Designing a nanobody against a Solobacterium bis(5'-nucleosyl)-tetraphosphatase

The site on this target, the asymmetrical bis(5'-nucleosyl)-tetraphosphatase of Solobacterium, mixes nonpolar side chains with histidines and charged groups across helix, strand and loop. The chemical problem is to shield the nonpolar surface from water without burying polar groups that have no partner. Every structure and outcome here is a computed prediction, and none is an experimental measurement.

Target sequence: MKKEKSCGAIVYRKQEGVIQFLLIHQALGHWTFPKGHVEDGETEQQTAYREIIEETGVEVSFEDGFRVVNTYSPKEDTLKDVIFFLAQPIGGHEEPQPSEVSDVRWLTCVEAHAIITYPSDRALLKKAIDHIRLRGDWKEY

Starting nanobody (VHH) sequence: QVQLQESGGGLVQPGGSLRLSCAASGSIDDSYPIGWYRQPPGKQREWVATIALTWLKLYADSVKGRFAISRDNAKNTVYLQMNDLKPEDTAVYYCNAPHDEEISWGQGTQVTVSS

Residues are numbered sequentially along each chain, without an antibody numbering scheme. In the starting design, the nanobody's CDR2 lies against the target's helical residues V110, E111, A114 and I115. Its framework residues Y37 and W47 meet the strands around the target's H25 and W31, while CDR3 reaches the target's L28, H30 and Y118. Each mutant is made from the running best, initially this design, and compared with it. All edits are in the nanobody.

1. With P33W and L53I, the binder is predicted to bind the target less readily. Beforehand, P33 in CDR1 rests on the target's I115, and L53 in CDR2 on its A114. The mutant cannot be placed with confidence, so its contacts are unknown. Either the bulky indole or the branching of isoleucine next to the backbone could disturb the fit, and both edits are dropped.

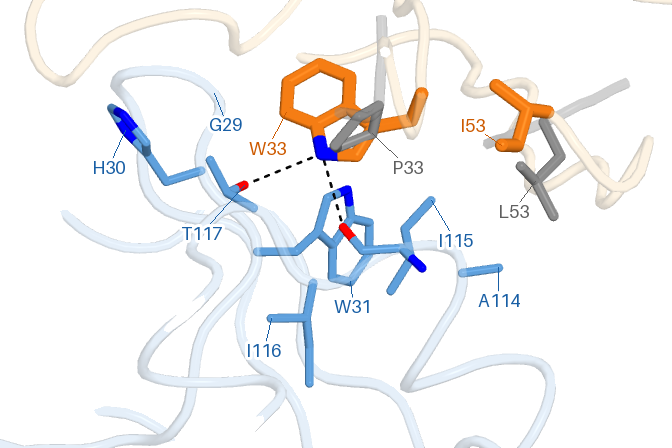
P33W and L53I near the target's W31, A114 and I115, with old side chains in gray, new ones in orange and target residues in blue. Each close-up shows one of several predicted models, with close polar atoms joined by dashes; the discussion ignores those that don't recur across predictions.

2. Under L56T, the modelled interface becomes weaker. L56 in CDR2 lies against the target's E111 and I115, whereas the threonine mutant has no reliable pose. Threonine is shorter and carries a hydroxyl, so it probably covers this stretch of helix less well. Leucine stays.

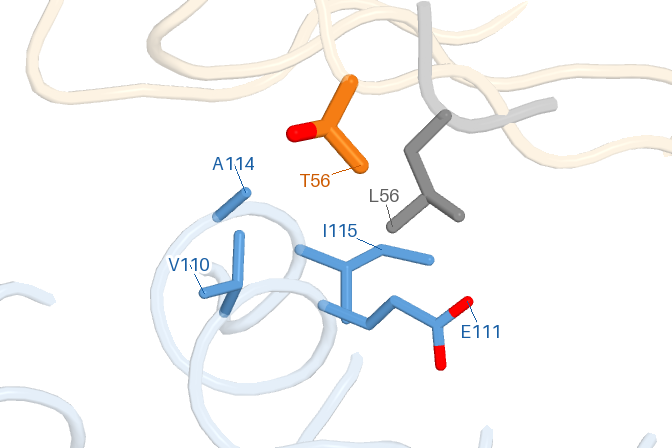
L56T beside the target's V110, E111, A114 and I115.

3. P33I with L56E is predicted to strongly disfavor complex formation. Both original residues touch the target's I115, and no dependable pose emerges once they are replaced. Glutamate would bring a negative charge close to the target's E111, a plausible penalty, but this pair cannot reveal what I33 does alone. The starting design remains the running best.

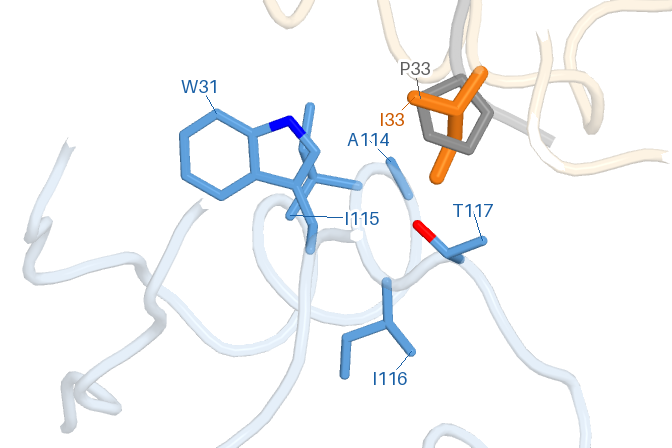
P33I near the target's W31, I115 and T117, with the mutant laid onto the earlier design's pose.

4. Carrying L56N and E101S, the binder is expected to bind far less readily. The edits remove the leucine that meets the target's E111 and I115 and the CDR3 glutamate that leans on its Y118. The mutant's placement is uncertain. Both replacements are small and polar, so lost packing at either position could be responsible. Neither is kept.

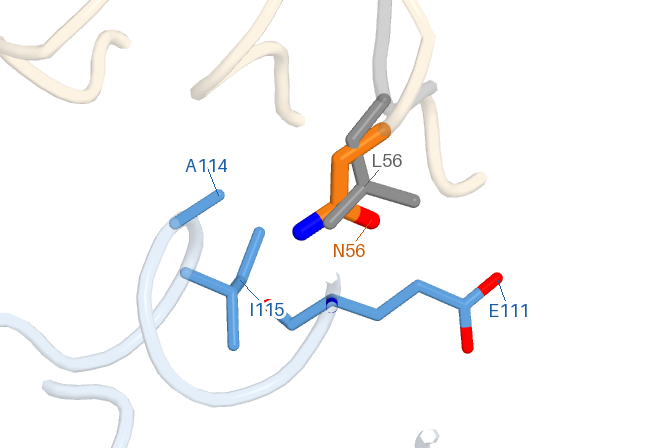
L56N near the target's E111, A114 and I115, with the mutant laid onto the earlier design's pose.

5. Under D100N and I103V, the predicted interface becomes stronger. In CDR3, residue 100 only grazes the target's H30 and Y118 both before and after, while the shorter V103 draws back from L28 and H30, against which isoleucine packs. These contacts do not explain the gain. Removing aspartate's charge may help, but neither edit is tested alone. This mutant becomes the running best.

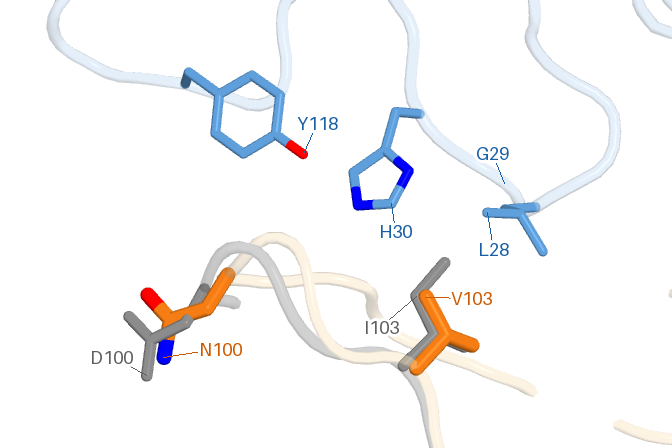
D100N and I103V beside the target's L28, H30 and Y118.

6. L56Q is computed to disfavor complex formation by a wide margin. Leucine's contacts with the target's E111 and I115 give way to an uncertain pose. Glutamine is long enough to span the same space, which suggests that a polar amide is a poor substitute for leucine's hydrocarbon tip. The edit is discarded.

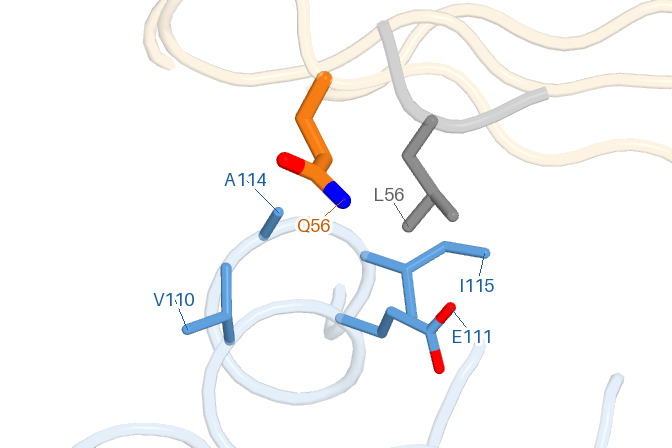
L56Q beside the target's V110, E111, A114 and I115.

7. With L56K, the binder is predicted to bind much less readily. Lysine might in principle pair with the target's E111, but no credible pose is found. Any such attraction apparently fails to repay the loss of leucine's packing on E111 and I115. The running best is unchanged.

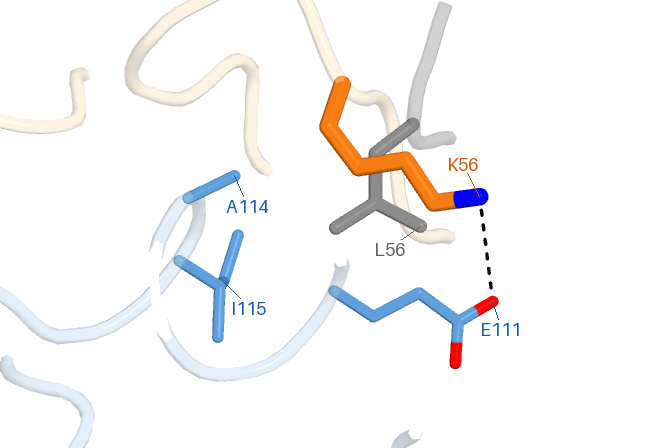
L56K beside the target's E111, A114 and I115.

8. Under A52L and L58S, the modelled interface becomes much weaker. In CDR2, A52 sits against the target's A114 and I115, and L58 spans its W31, R105 and I115. The mutant has no trustworthy pose. Leucine may crowd the space that alanine fits, and serine may leave a gap over the tryptophan, but the two effects cannot be separated. Both edits are set aside.

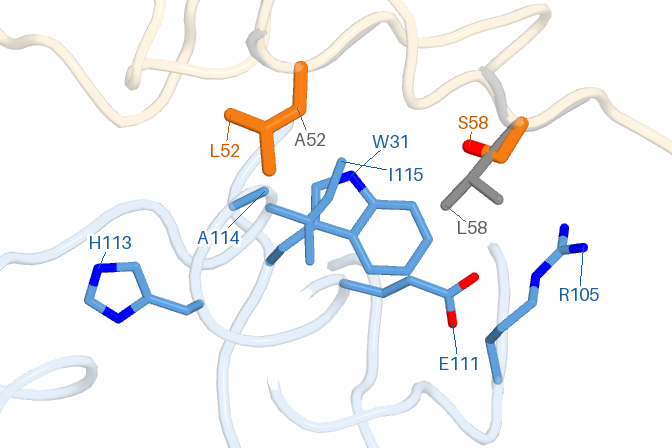
A52L and L58S near the target's W31, R105, A114 and I115, with the mutant laid onto the earlier design's pose.

9. P33I with P98V is predicted to strongly favor complex formation. I33 keeps proline's contact with the target's I115 and adds T117. In CDR3, V98 packs against the target's G29, H30 and T117, which P98 only brushes. Elsewhere, the binder's V103 settles on H30 and its W105 on L28, although its Y37 leaves G29. The two branched, nonpolar side chains seem to fill space around T117, and replacing prolines may also let the loops adjust. Neither earns the credit alone, though the result points to L56E as the likelier liability in mutant 3. Both edits enter the running best.

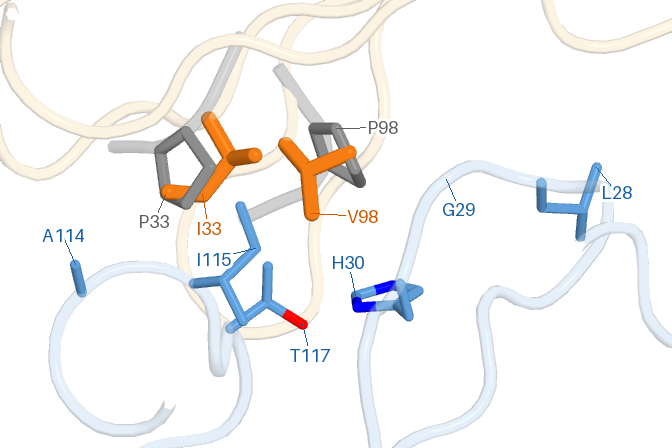
P33I and P98V beside the target's G29, H30, I115 and T117.

10. Bearing L53F, the binder is expected to bind far less readily. Phenylalanine touches the target's A114 just as leucine does, but the binder's L58 loses the target's R105 and its W105 loses L28. The rigid ring gains no new partner and may shift the whole nanobody enough to loosen distant contacts. It is not retained.

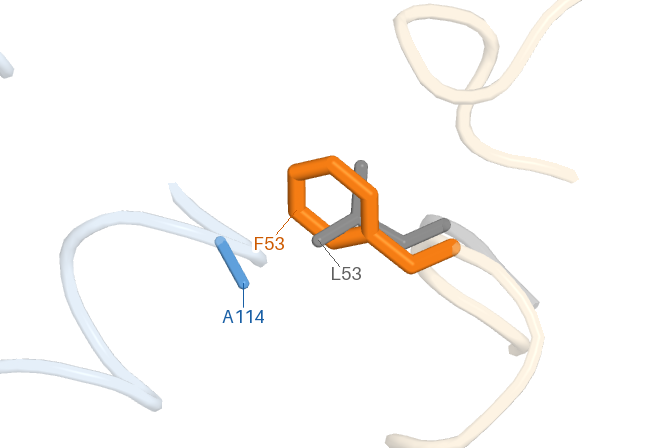
L53F beside the target's A114.

11. Under L56V, the computed interface becomes much weaker. Valine still touches the target's E111 but no longer reaches I115. The binder's W55, V98 and W105 also lose contact with the target's E111, G29 and L28, respectively. Nonpolar character alone thus appears insufficient at position 56, where leucine's reach also matters. L56 is kept.

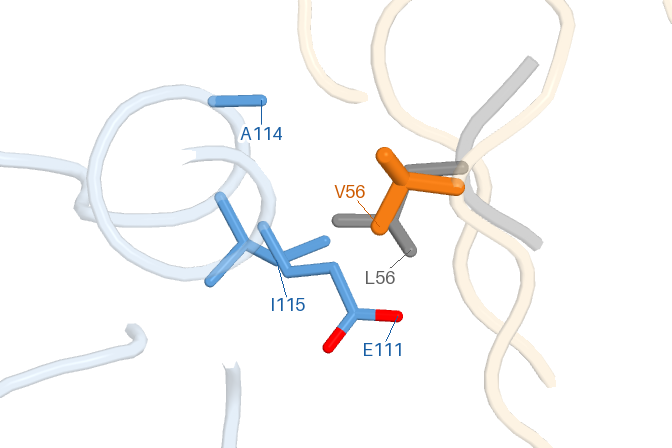
L56V beside the target's E111, A114 and I115.

12. Y59W with E101Q is predicted to weigh heavily against complex formation. In the running best, the backbone of Y59 in CDR2 hydrogen-bonds to the target's R105, and E101 rests on its Y118. The mutant cannot be positioned reliably. Tryptophan offers the same backbone and glutamine nearly the same shape as glutamate, so the old contacts give no clear explanation. Neither edit goes forward.

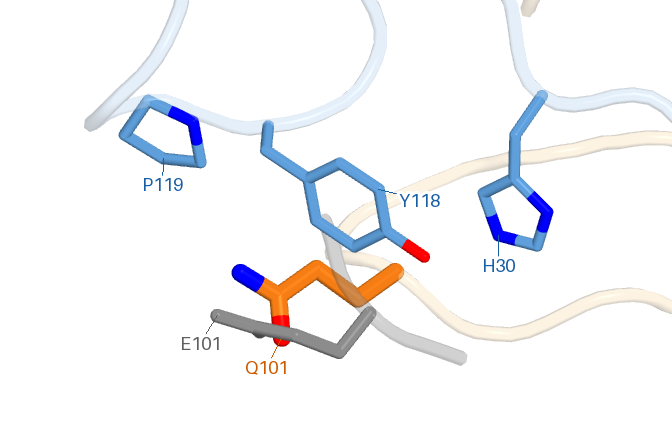
E101Q beside the target's H30, Y118 and P119.

13. With I33F, the binder is modelled to bind much less readily. Isoleucine fits against the target's I115 and T117, whereas phenylalanine yields no convincing pose. The space probably cannot accept an aromatic ring, a reading consistent with tryptophan in mutant 1. I33 remains.

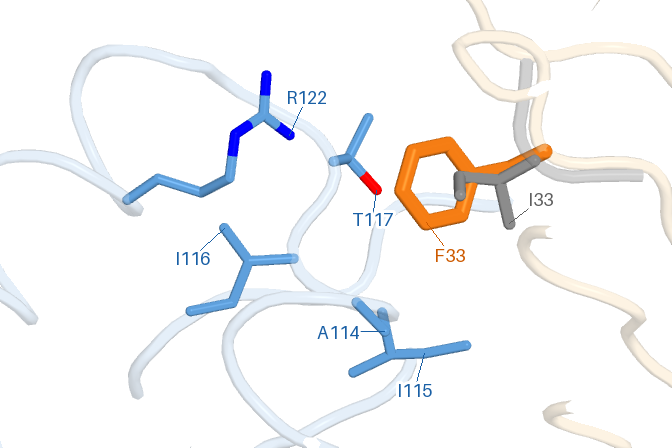
I33F beside the target's A114, I115, T117 and R122.

14. Under L53K, the predicted interface becomes stronger. Lysine preserves the contact with the target's A114, presumably through its methylene chain, and forms no salt bridge. Farther away, the backbone of the binder's N100 gains a hydrogen bond to the target's H30, while V103 loses its packing there. A flexible chain whose charge can stay in water may suit this position better than leucine or phenylalanine, though the local contact does not explain the gain. This mutant becomes the running best.

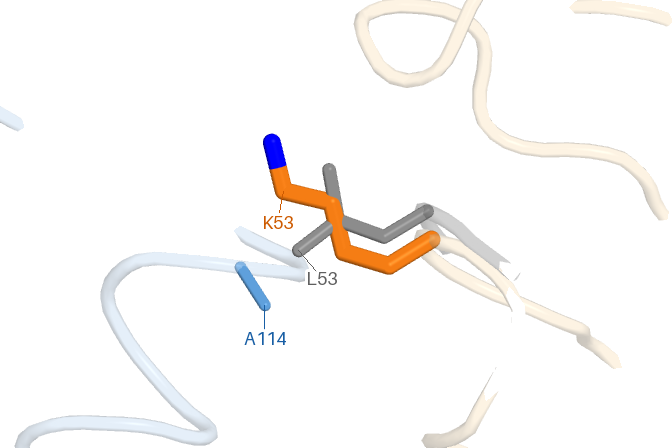
L53K beside the target's A114.

15. L56N with N100S is predicted to disfavor complex formation. N56 touches the target's E111 and hydrogen-bonds to its backbone, but gives up I115. S100 keeps the backbone hydrogen bond to the target's H30 and trades packing on P119 for a bond between its backbone and that of T117. The binder's K64 also moves away from the like charge of the target's R105. These apparent polar gains seem not to repay the lost packing, although the cost cannot be assigned to one edit. Both are dropped.

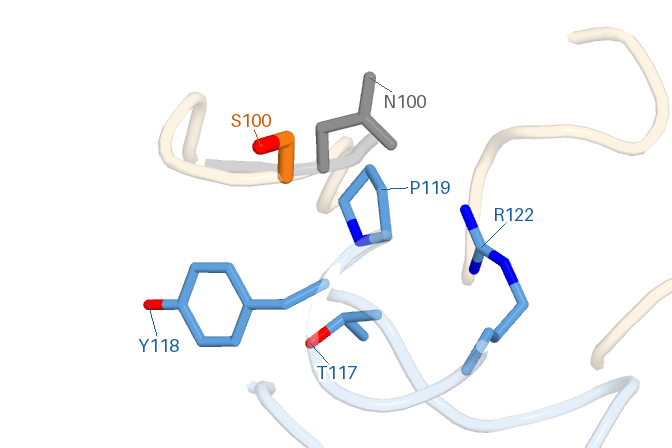
N100S beside the target's T117, Y118 and P119.

The best design overall is mutant 14, which carries P33I, L53K, P98V, D100N and I103V. It has a confidently modelled interface and is predicted to bind far better than the starting design.

Final sequence: QVQLQESGGGLVQPGGSLRLSCAASGSIDDSYIIGWYRQPPGKQREWVATIAKTWLKLYADSVKGRFAISRDNAKNTVYLQMNDLKPEDTAVYYCNAVHNEEVSWGQGTQVTVSS

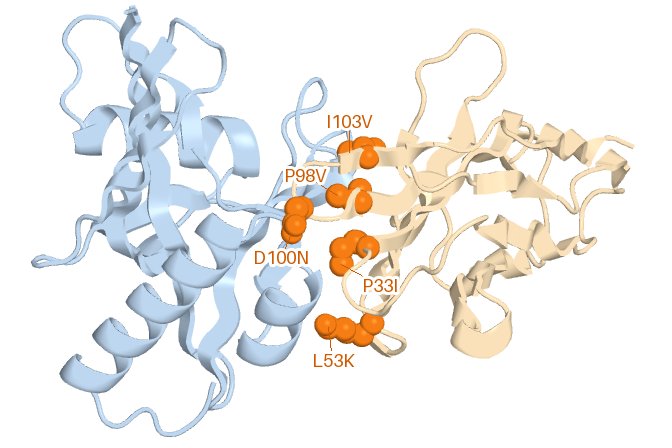
The final complex, with the target in pale blue, the binder in pale orange and side chains that differ from the start as orange spheres.

The predictions favor a binder that covers the target's I115 and W31 with closely fitted, mostly nonpolar side chains, supplied here by I33, W47, T50, A52, L56 and L58. The clearest preference is for leucine at binder position 56, bridging the target's E111 and I115, since every mutant with a shorter, polar or charged replacement fares worse. Isoleucine at 33 and valine at 98 are favored as a pair around the target's T117, and flexible lysine at 53 beside A114. N100 and V103 are likewise supported only together. The binder's Y37 hydrogen-bonds to the target's H25 and its W55 covers V110, but neither is varied. A52, L58, Y59 and E101 are prudent to keep, although they are changed only in double mutants. The predictions argue against aromatic rings at 33, phenylalanine at 53, and giving up packing on the target's I115 in exchange for polar contacts.